A minibinder against a helical surface of poly(A) polymerase

The binder covered a mostly helical surface of a tRNA nucleotidyltransferase/poly(A) polymerase, where hydrophobic side chains lay among charged residues and short loops. It was 63 residues long and laid two helices across this patch. All structures and effects on binding described here came from a model's predictions, and none was measured.

Target sequence: MVNNMNTRPIVSDLTLLQLFLIINNHSTNTYLVGGCVRDLLLGDIPNDFDLVTDGNLDNIESSLLENGWDINEAGKSFLVLIASKHGKQYEVALFRKDGTYTDGRRPETVSIGTIETDSIRRDITINSLYYDPFSNTLLDPTKQGLNDLNNKVIRFNGKAEERVLEDHLRILRVYRFASRLNFSIHPKTLKACRKYFKLVLTLPPSRVMNEIEKLSNVNV

Starting binder sequence: MNEEKFPKLAKKAQKKIRKLVKEFKKASKSSSSSSSSRRRRRRYRRSLRRALELFLEAADAKQ

Folding the sequences together gives this model.
């Protein structure tokens, strides 16, 4: 629940708070999302803060530039900016809906979506938690993220087979999160991984090795 | 409980993963003929398949 949130890493990060305030001038809803919210709920200090918003990305970018931020636009076609200031870096994304996935890896197109569509495209339930530190609001659009976090379960969002067929690297990510957090894997998630694991062998080796290297650094 | 079985399988899987990373980095540095390239590709696929099988086995043991 929200009262278990360790908010000290948020409130002590003045650069993050400035970022929120600037984005809030151009949006109705802005949240921290993903691994940082999961980590804060576990009582850990996140390595990174990722934000998601319903604001206009061009207006947000212009306002950040006007306020002395550096912006990396490389991911803008996927509705993502990287904003930097004071040696700190943050992902700023729009809620998005993914189009058709190709080559078992990534969507050909993305469009602006809702918190619901955005939550599903993220990989697992515990990574699809949304937190607004200004209103102290914690949202769980998949309706399973908080329960899975409490029960220490790794579970794909929505239909497990669909998640694997969209992005085969999710199989490696599931094992990495299960190992790193010492969580079990939900039976339906594990069944999908077992059914389709050979599809990982069809991916370009350089892409597989990016994930494998992260996995090699997990202490078991 | 499968406590003893899970750590053993997880360590075995991790060892295989680290070996795969080492072999991949070694292969990416070398200049190669097409036959040498095909042999390295087969080794890569075999090693990756084994690593994937081991982590699925470890995940089963943790259930």
């Amino acid at each position: 629940m929200v009262n278990n949130m360790n908010t000290r890493p948020i409130v002590s990060d003045l650069t993050l708070l400035q970022l929120f305030l600037i984005i809030n001038n151009h949006s109705t809803n802005t949240y921290l999302v993903g691994g940082c919210v999961r980590d804060l709920l576990l009582g850990d200090i996140p390595n990174d803060f990722d934000l998601v918003t319903d604001g206009n990305l061009d207006n947000i970018e212009s306002s950040l530039l006007e306020n002395g931020w550096d912006i990396n636009e490389a991911g803008k076609s996927f509705l993502v900016l990287i904003a930097s200031k004071h040696g700190k870096q943050y992902e700023v994304a729009l809620f998005r809906k993914d189009g058709t996935y190709t080559d078992g890896r990534r969507p050909e197109t993305v469009s602006i979506g809702t918190i619901e569509t955005d939550s599903i495209r993220r990989d697992i339930t515990i990574n699809s938690l949304y937190y607004d530190p200004f209103s102290n609001t914690l949202l769980d659009p998949t309706k399973q993220g908080l329960n899975d976090l409490n029960n220490k379960v790794i579970r794909f969002n929505g239909k497990a087979e669909e998640r694997v067929l969209e992005d085969h690297l999710r199989i490696l990510r599931v094992y990495r999160f299960a190992s790193r957090l010492n969580f079990s894997i939900h039976p339906k998630t594990l069944k999908a991984c077992r059914k389709y694991f050979k599809l990982v062998l069809t991916l370009p080796p350089s892409r597989v090795m990016n994930e494998i290297e992260k996995l090699s650094n997990v202490n078991v | 409980m499968n406590e003893e079985k899970f750590p053993k399988l997880a360590k075995k899987a991790q060892k295989k993963i680290r070996k795969l990373v080492k072999e991949f980095k070694k292969a990416s540095k070398s200049s190669s003929s097409s036959s040498s390239s095909r042999r390295r590709r087969r080794r890569y696929r075999r090693s990756l398949r084994r690593a994937l099988e081991l982590f699925l086995e470890a995940a089963d043991a943790k259930q």

The first variant changed the binder's alanine 10 to serine. Ala10, in the first helix, only grazed the target's Tyr175 and Val220. The variant ranked far worse than the starting design, and the model could not place it confidently on the target. Serine favors a helix less than alanine does, which may have mattered, but such faint contacts did not explain so large a drop.

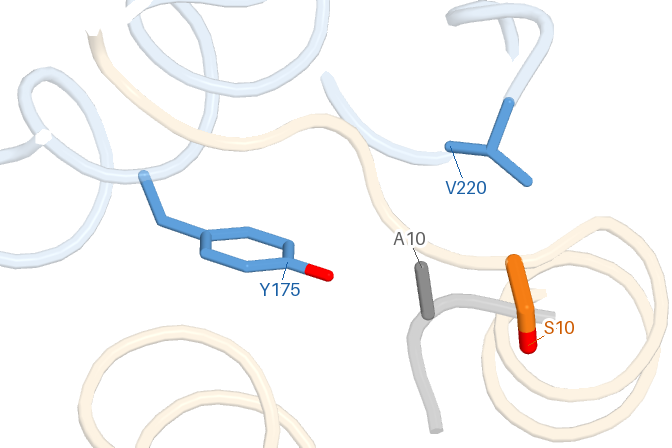
Alanine 10 to serine, laid onto the earlier pose near Tyr175 and Val220, with the old side chain gray, the new one orange and target residues blue. The close-ups each come from a single predicted structure, whose polar contacts are dashed; a bond that most other predictions lack is treated as absent in the text.

At the binder's C-terminus, glutamine 63 was changed to lysine. Gln63 had hydrogen-bonded to the backbone of the target's Ile185 and rested against Leu190. This variant was predicted to bind far worse, with no reliable docked arrangement. Lysine adds a positive charge and cannot both donate and accept hydrogen bonds as an amide does, so it may have fitted this edge poorly.

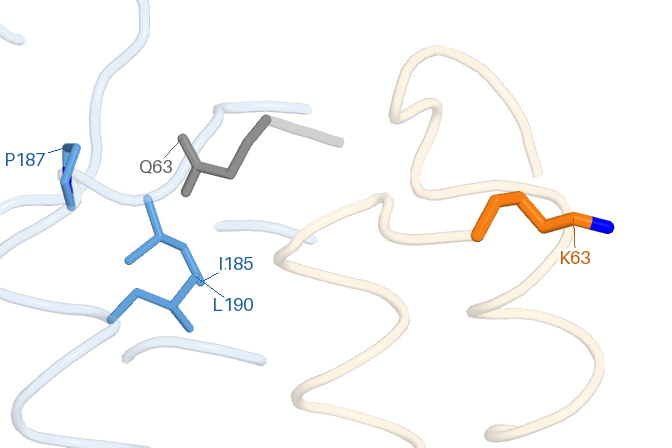
Glutamine 63 to lysine, laid onto the earlier pose beside Ile185, Pro187 and Leu190.

In the second helix, leucine 56 to alanine shortened a side chain that lay against the target's Cys193, Arg194 and Phe197. The variant ranked about the same and was not kept. Ala56 touched only Arg194, with which it made a backbone hydrogen bond. Elsewhere, the binder's Arg49 reached Phe197 and its Ala59 reached Ile185, while its Gln14 lost Ser216 and its Tyr44 lost Met209. The gains and losses may have balanced.

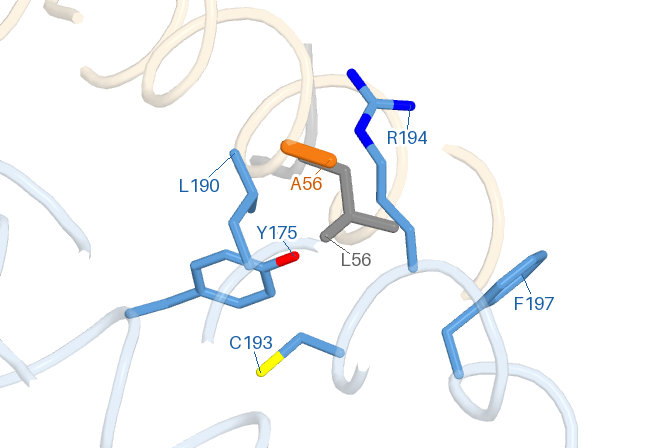
Leucine 56 to alanine, with the target's Tyr175, Leu190, Cys193, Arg194 and Phe197.

Another variant changed lysine 11 to arginine in the first helix, where the lysine just brushed the target's Val220. It ranked better and became the best design so far. Arg11 made the same marginal contact, so the interface offered no clear explanation. Arginine keeps the positive charge and tends to favor helices a little more, which might have steadied the binder.

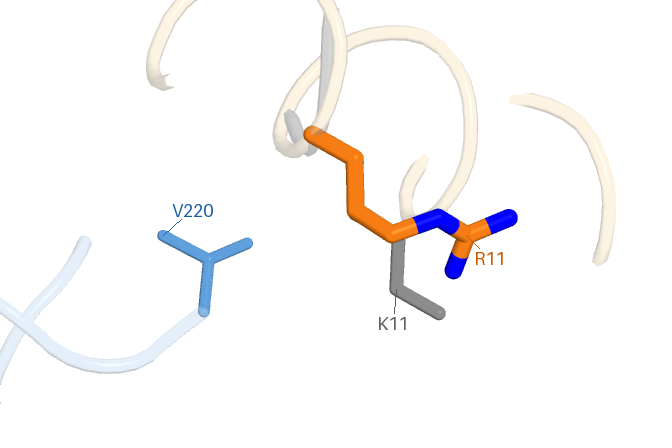
Lysine 11 to arginine, next to the target's Val220.

With Arg11 carried forward, leucine 52 was changed to phenylalanine. Leu52, in the second helix, had nestled against the target's Phe197 and Val200. By the score, this variant was far inferior to the best design so far. The ring kept Phe197 and reached Ile171 and Leu172 but left Val200, while the binder's Ile17 lost Ile212 and its Arg49 lost Leu201. The larger, flatter side chain probably disturbed how the helices were seated.

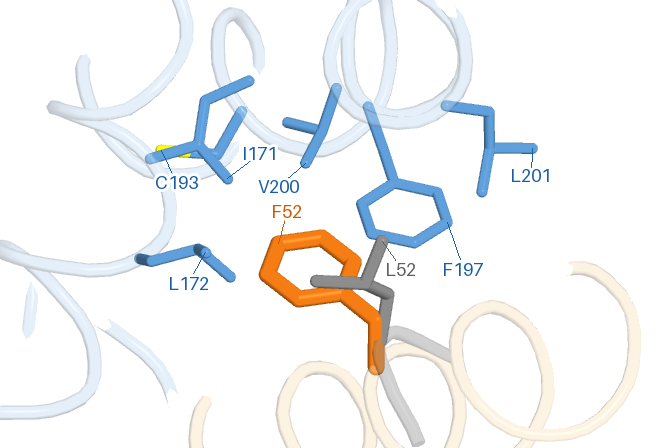
Leucine 52 to phenylalanine, among the target's Ile171, Leu172, Cys193, Phe197, Val200 and Leu201.

Isoleucine 17 to alanine trimmed a first-helix residue that contacted the target's Ile212, Leu215 and Ser216. The variant was predicted to bind better and took over as the best design so far. Ala17 touched only Ser216, and the binder's Arg18 lost a hydrogen bond to the Val218 backbone. However, the binder's Lys25 gained a salt bridge with Glu213, and its Leu52 and Phe55 both gained contact with Leu172. Removing a branched side chain may have let the helices settle more comfortably, and alanine is also the stronger helix former.

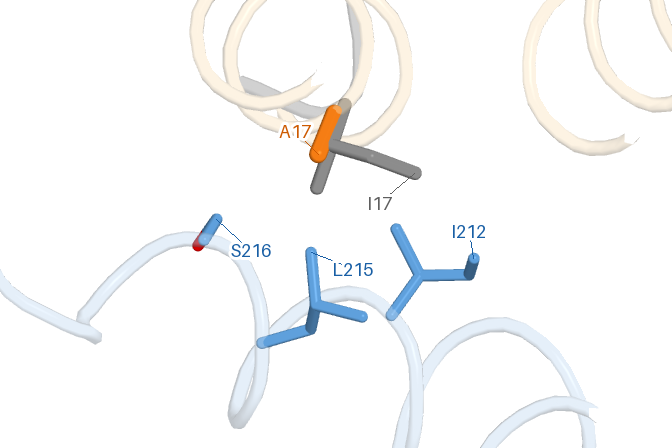
Isoleucine 17 to alanine, facing the target's Ile212, Leu215 and Ser216.

On the design carrying both Arg11 and Ala17, phenylalanine 24 was changed to tyrosine. This first-helix ring lay on the target's Pro205 and Met209. The ranking was essentially unchanged, and phenylalanine stayed. Tyr24 touched the same two residues, suggesting that the added hydroxyl found room but contributed little.

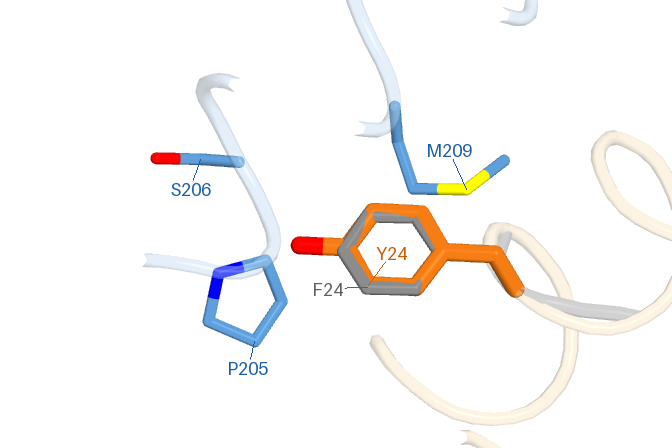
Phenylalanine 24 to tyrosine, with the target's Pro205, Ser206 and Met209.

The next replacement was alanine 13 to valine, at a first-helix position that skimmed the target's Tyr175. It ranked worse than the best design so far. Val13 made fuller contact with Tyr175, but the binder's neighboring Gln14 lost its hydrogen bond to the Leu215 backbone. The added bulk probably nudged the helix out of position.

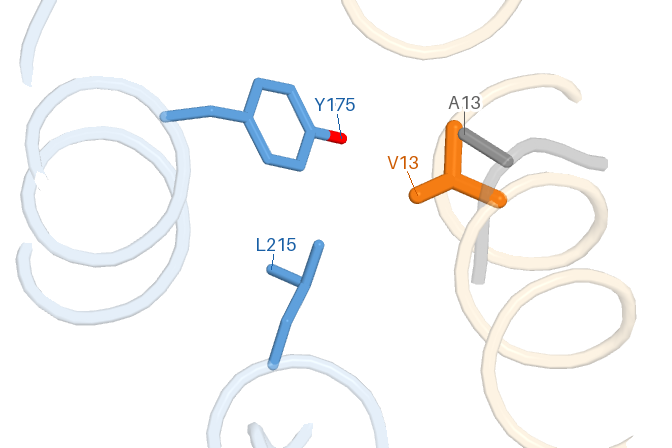
Alanine 13 to valine, near the target's Tyr175 and Leu215.

Leucine 52 to tyrosine altered a residue that now touched the target's Leu172, Phe197 and Val200. The result was far inferior by the score. Tyr52 hydrogen-bonded to the backbones of Cys193 and Arg194 and stayed on Phe197, but gave up Leu172 and Val200. Although a few contacts formed elsewhere, the binder's Gln14 lost its hydrogen bond to Ser216 and its Val21 lost Met209. As with phenylalanine, a ring here seemed to shift the wider interface, and new hydrogen bonds did not compensate.

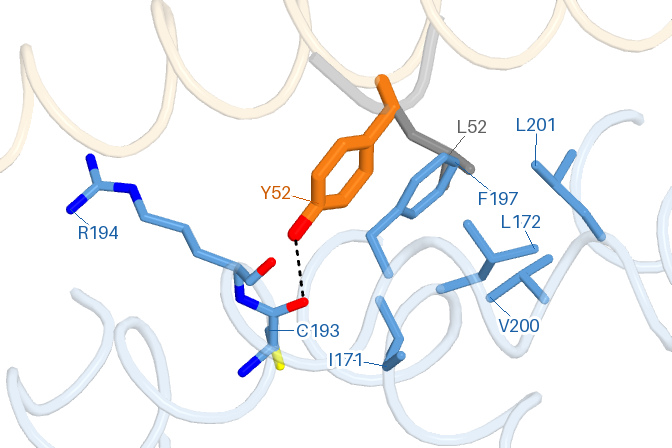
Leucine 52 to tyrosine, among the target's Ile171, Leu172, Cys193, Arg194, Phe197, Val200 and Leu201.

Alanine 13 to methionine put a long, flexible side chain where alanine had scarcely met the target's Tyr175. This variant ranked far worse. Met13 leaned on Leu215, and the binder's Gln14 again lost its hydrogen bond to that residue's backbone. The binder's Leu52 also lost Leu172, and its Ala58 lost Tyr175. Since branched valine and unbranched methionine broke the same bond, limited space was the likely common cause.

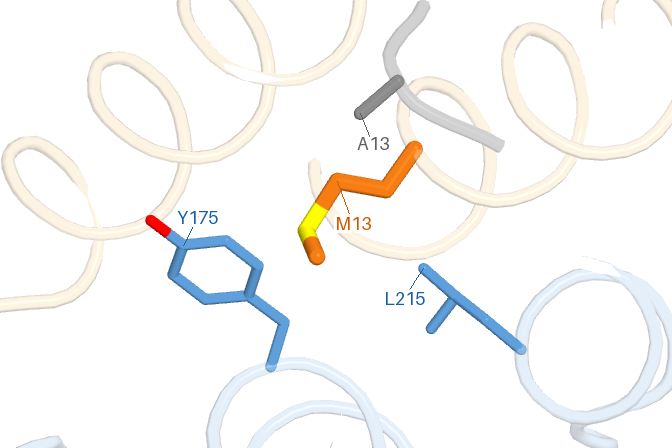
Alanine 13 to methionine, near the target's Tyr175 and Leu215.

In the second helix, phenylalanine 55 was changed to leucine. The ring had spanned the target's Leu172, Tyr175, Ile212 and Leu215. Predicted binding was far worse. Leu55 reached only Tyr175 and Leu215, while the binder's Leu52 lost Leu172 and its Val21 lost Met209. Leucine was hydrophobic but apparently too small to fill this site.

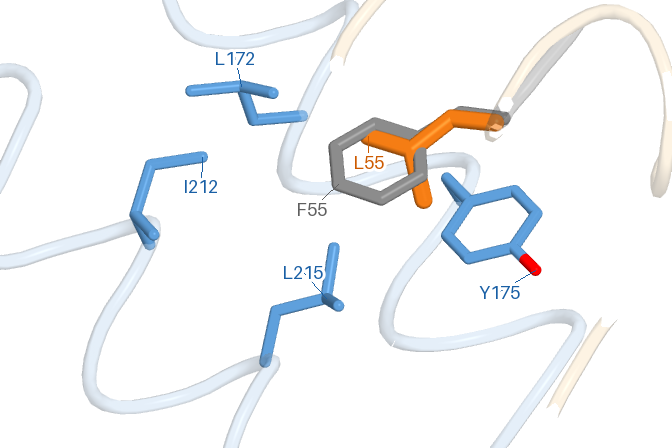
Phenylalanine 55 to leucine, with the target's Leu172, Tyr175, Ile212 and Leu215.

Leucine 20 to glutamate placed a negative charge in the first helix, where leucine had rested on the target's Met209. The variant ranked far worse, and the model found no trustworthy placement for it. A carboxylate is costly to shield from water, and it probably did not suit these nonpolar surroundings.

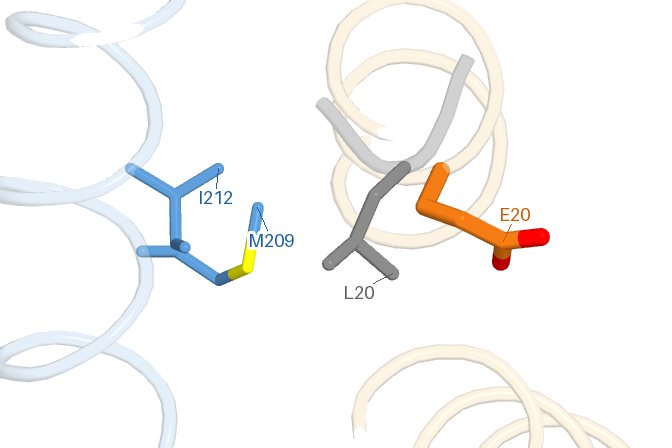
Leucine 20 to glutamate, laid onto the earlier pose beside Met209 and Ile212.

Phenylalanine 55 to arginine exchanged the ring lying against the target's Leu172, Tyr175, Ile212 and Leu215 for a long, positive side chain. It was predicted to bind far worse, and its position on the target was too uncertain for contacts to be read. Arginine probably lost the ring's broad packing while bringing a charge into a hydrophobic site.

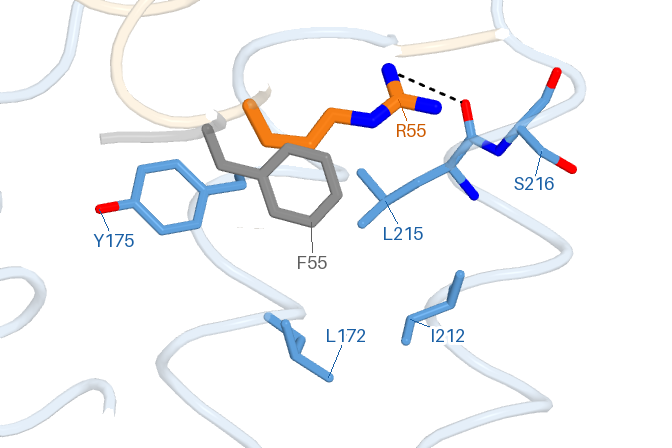
Phenylalanine 55 to arginine, with the target's Leu172, Tyr175, Ile212, Leu215 and Ser216.

Leucine 20 to isoleucine kept the size of the side chain on the target's Met209 but moved its branch closer to the backbone. This variant was inferior by the score. Ile20 retained Met209 and added Ile212, which the binder's Leu48 now touched too, so lost contacts could not explain the decline. Isoleucine's shape or lower helix preference may have been responsible, suggesting that hydrophobicity alone was not enough here.

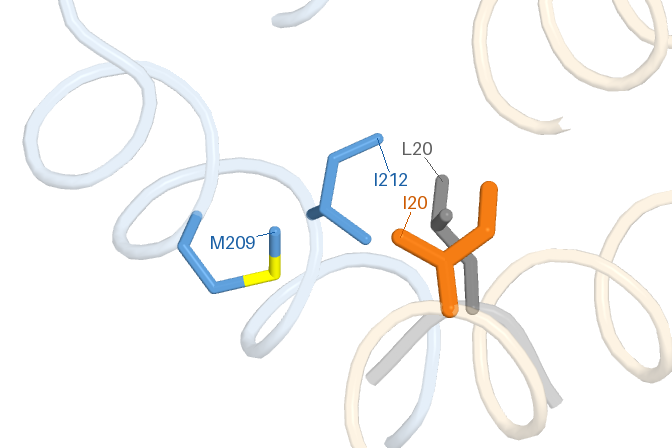
Leucine 20 to isoleucine, beside the target's Met209 and Ile212.

Leucine 52 to phenylalanine was tried again, now with Ala17 present and the leucine touching the target's Leu172, Phe197 and Val200. It ranked far worse. Phe52 contacted Ile171, Cys193 and Phe197, and despite some gains elsewhere, its binder neighbors lost partners: Glu53 left Phe197, Phe55 left Leu172 and Leu56 left Cys193. Shrinking position 17 had apparently not made room for a ring here.

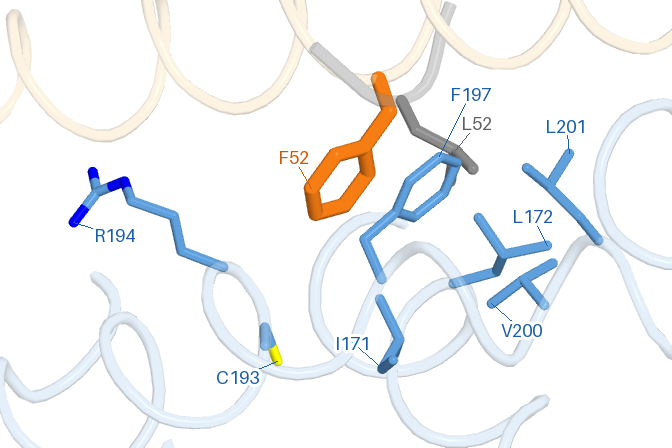
Leucine 52 to phenylalanine in the Ala17 design, among the target's Ile171, Leu172, Cys193, Arg194, Phe197, Val200 and Leu201.

The best design overall carried two replacements, lysine 11 to arginine and isoleucine 17 to alanine. It ranked far better than the starting design, and its interface was predicted with confidence.

Final binder sequence: MNEEKFPKLARKAQKKARKLVKEFKKASKSSSSSSSSRRRRRRYRRSLRRALELFLEAADAKQ

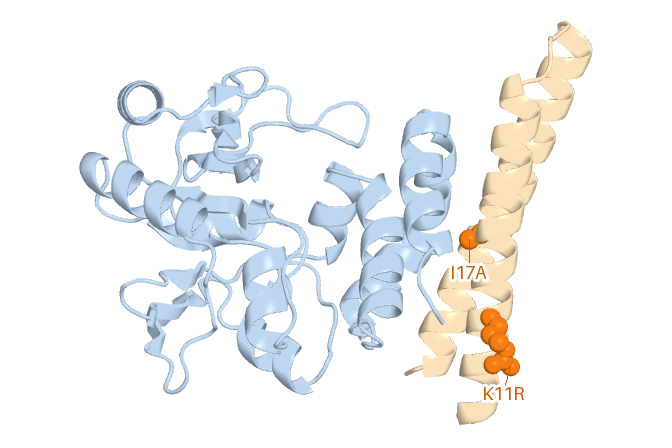
The final complex, with the target pale blue, the binder pale orange and the changed side chains, Arg11 and Ala17, as orange spheres.

Against this target, the predictions favored a closely fitted hydrophobic center. The binder's position 55 did best with phenylalanine spanning the target's Leu172, Tyr175, Ile212 and Leu215, position 52 with leucine against Leu172, Phe197 and Val200, and position 20 with leucine on Met209. Position 24 accepted phenylalanine or tyrosine over Pro205 and Met209, and position 56 accepted leucine or alanine. Along the first helix, alanine was preferred at 10, 13 and 17, and arginine at 11.

Around that center, the modelled interface used polar contacts. The binder's Gln14 bonded to the target backbone at Leu215, Ser216 and Val218, and its Lys25 and Asp60 paired with Glu213 and Arg194, although none of these binder residues was itself varied. The predictions argued against charge at binder positions 20 and 55, a smaller side chain at 55, aromatic rings at 52, extra bulk at 13, isoleucine at 20, serine at 10 and lysine at 63. They favored side chains that left their neighbors well seated over those that simply reached more of the target.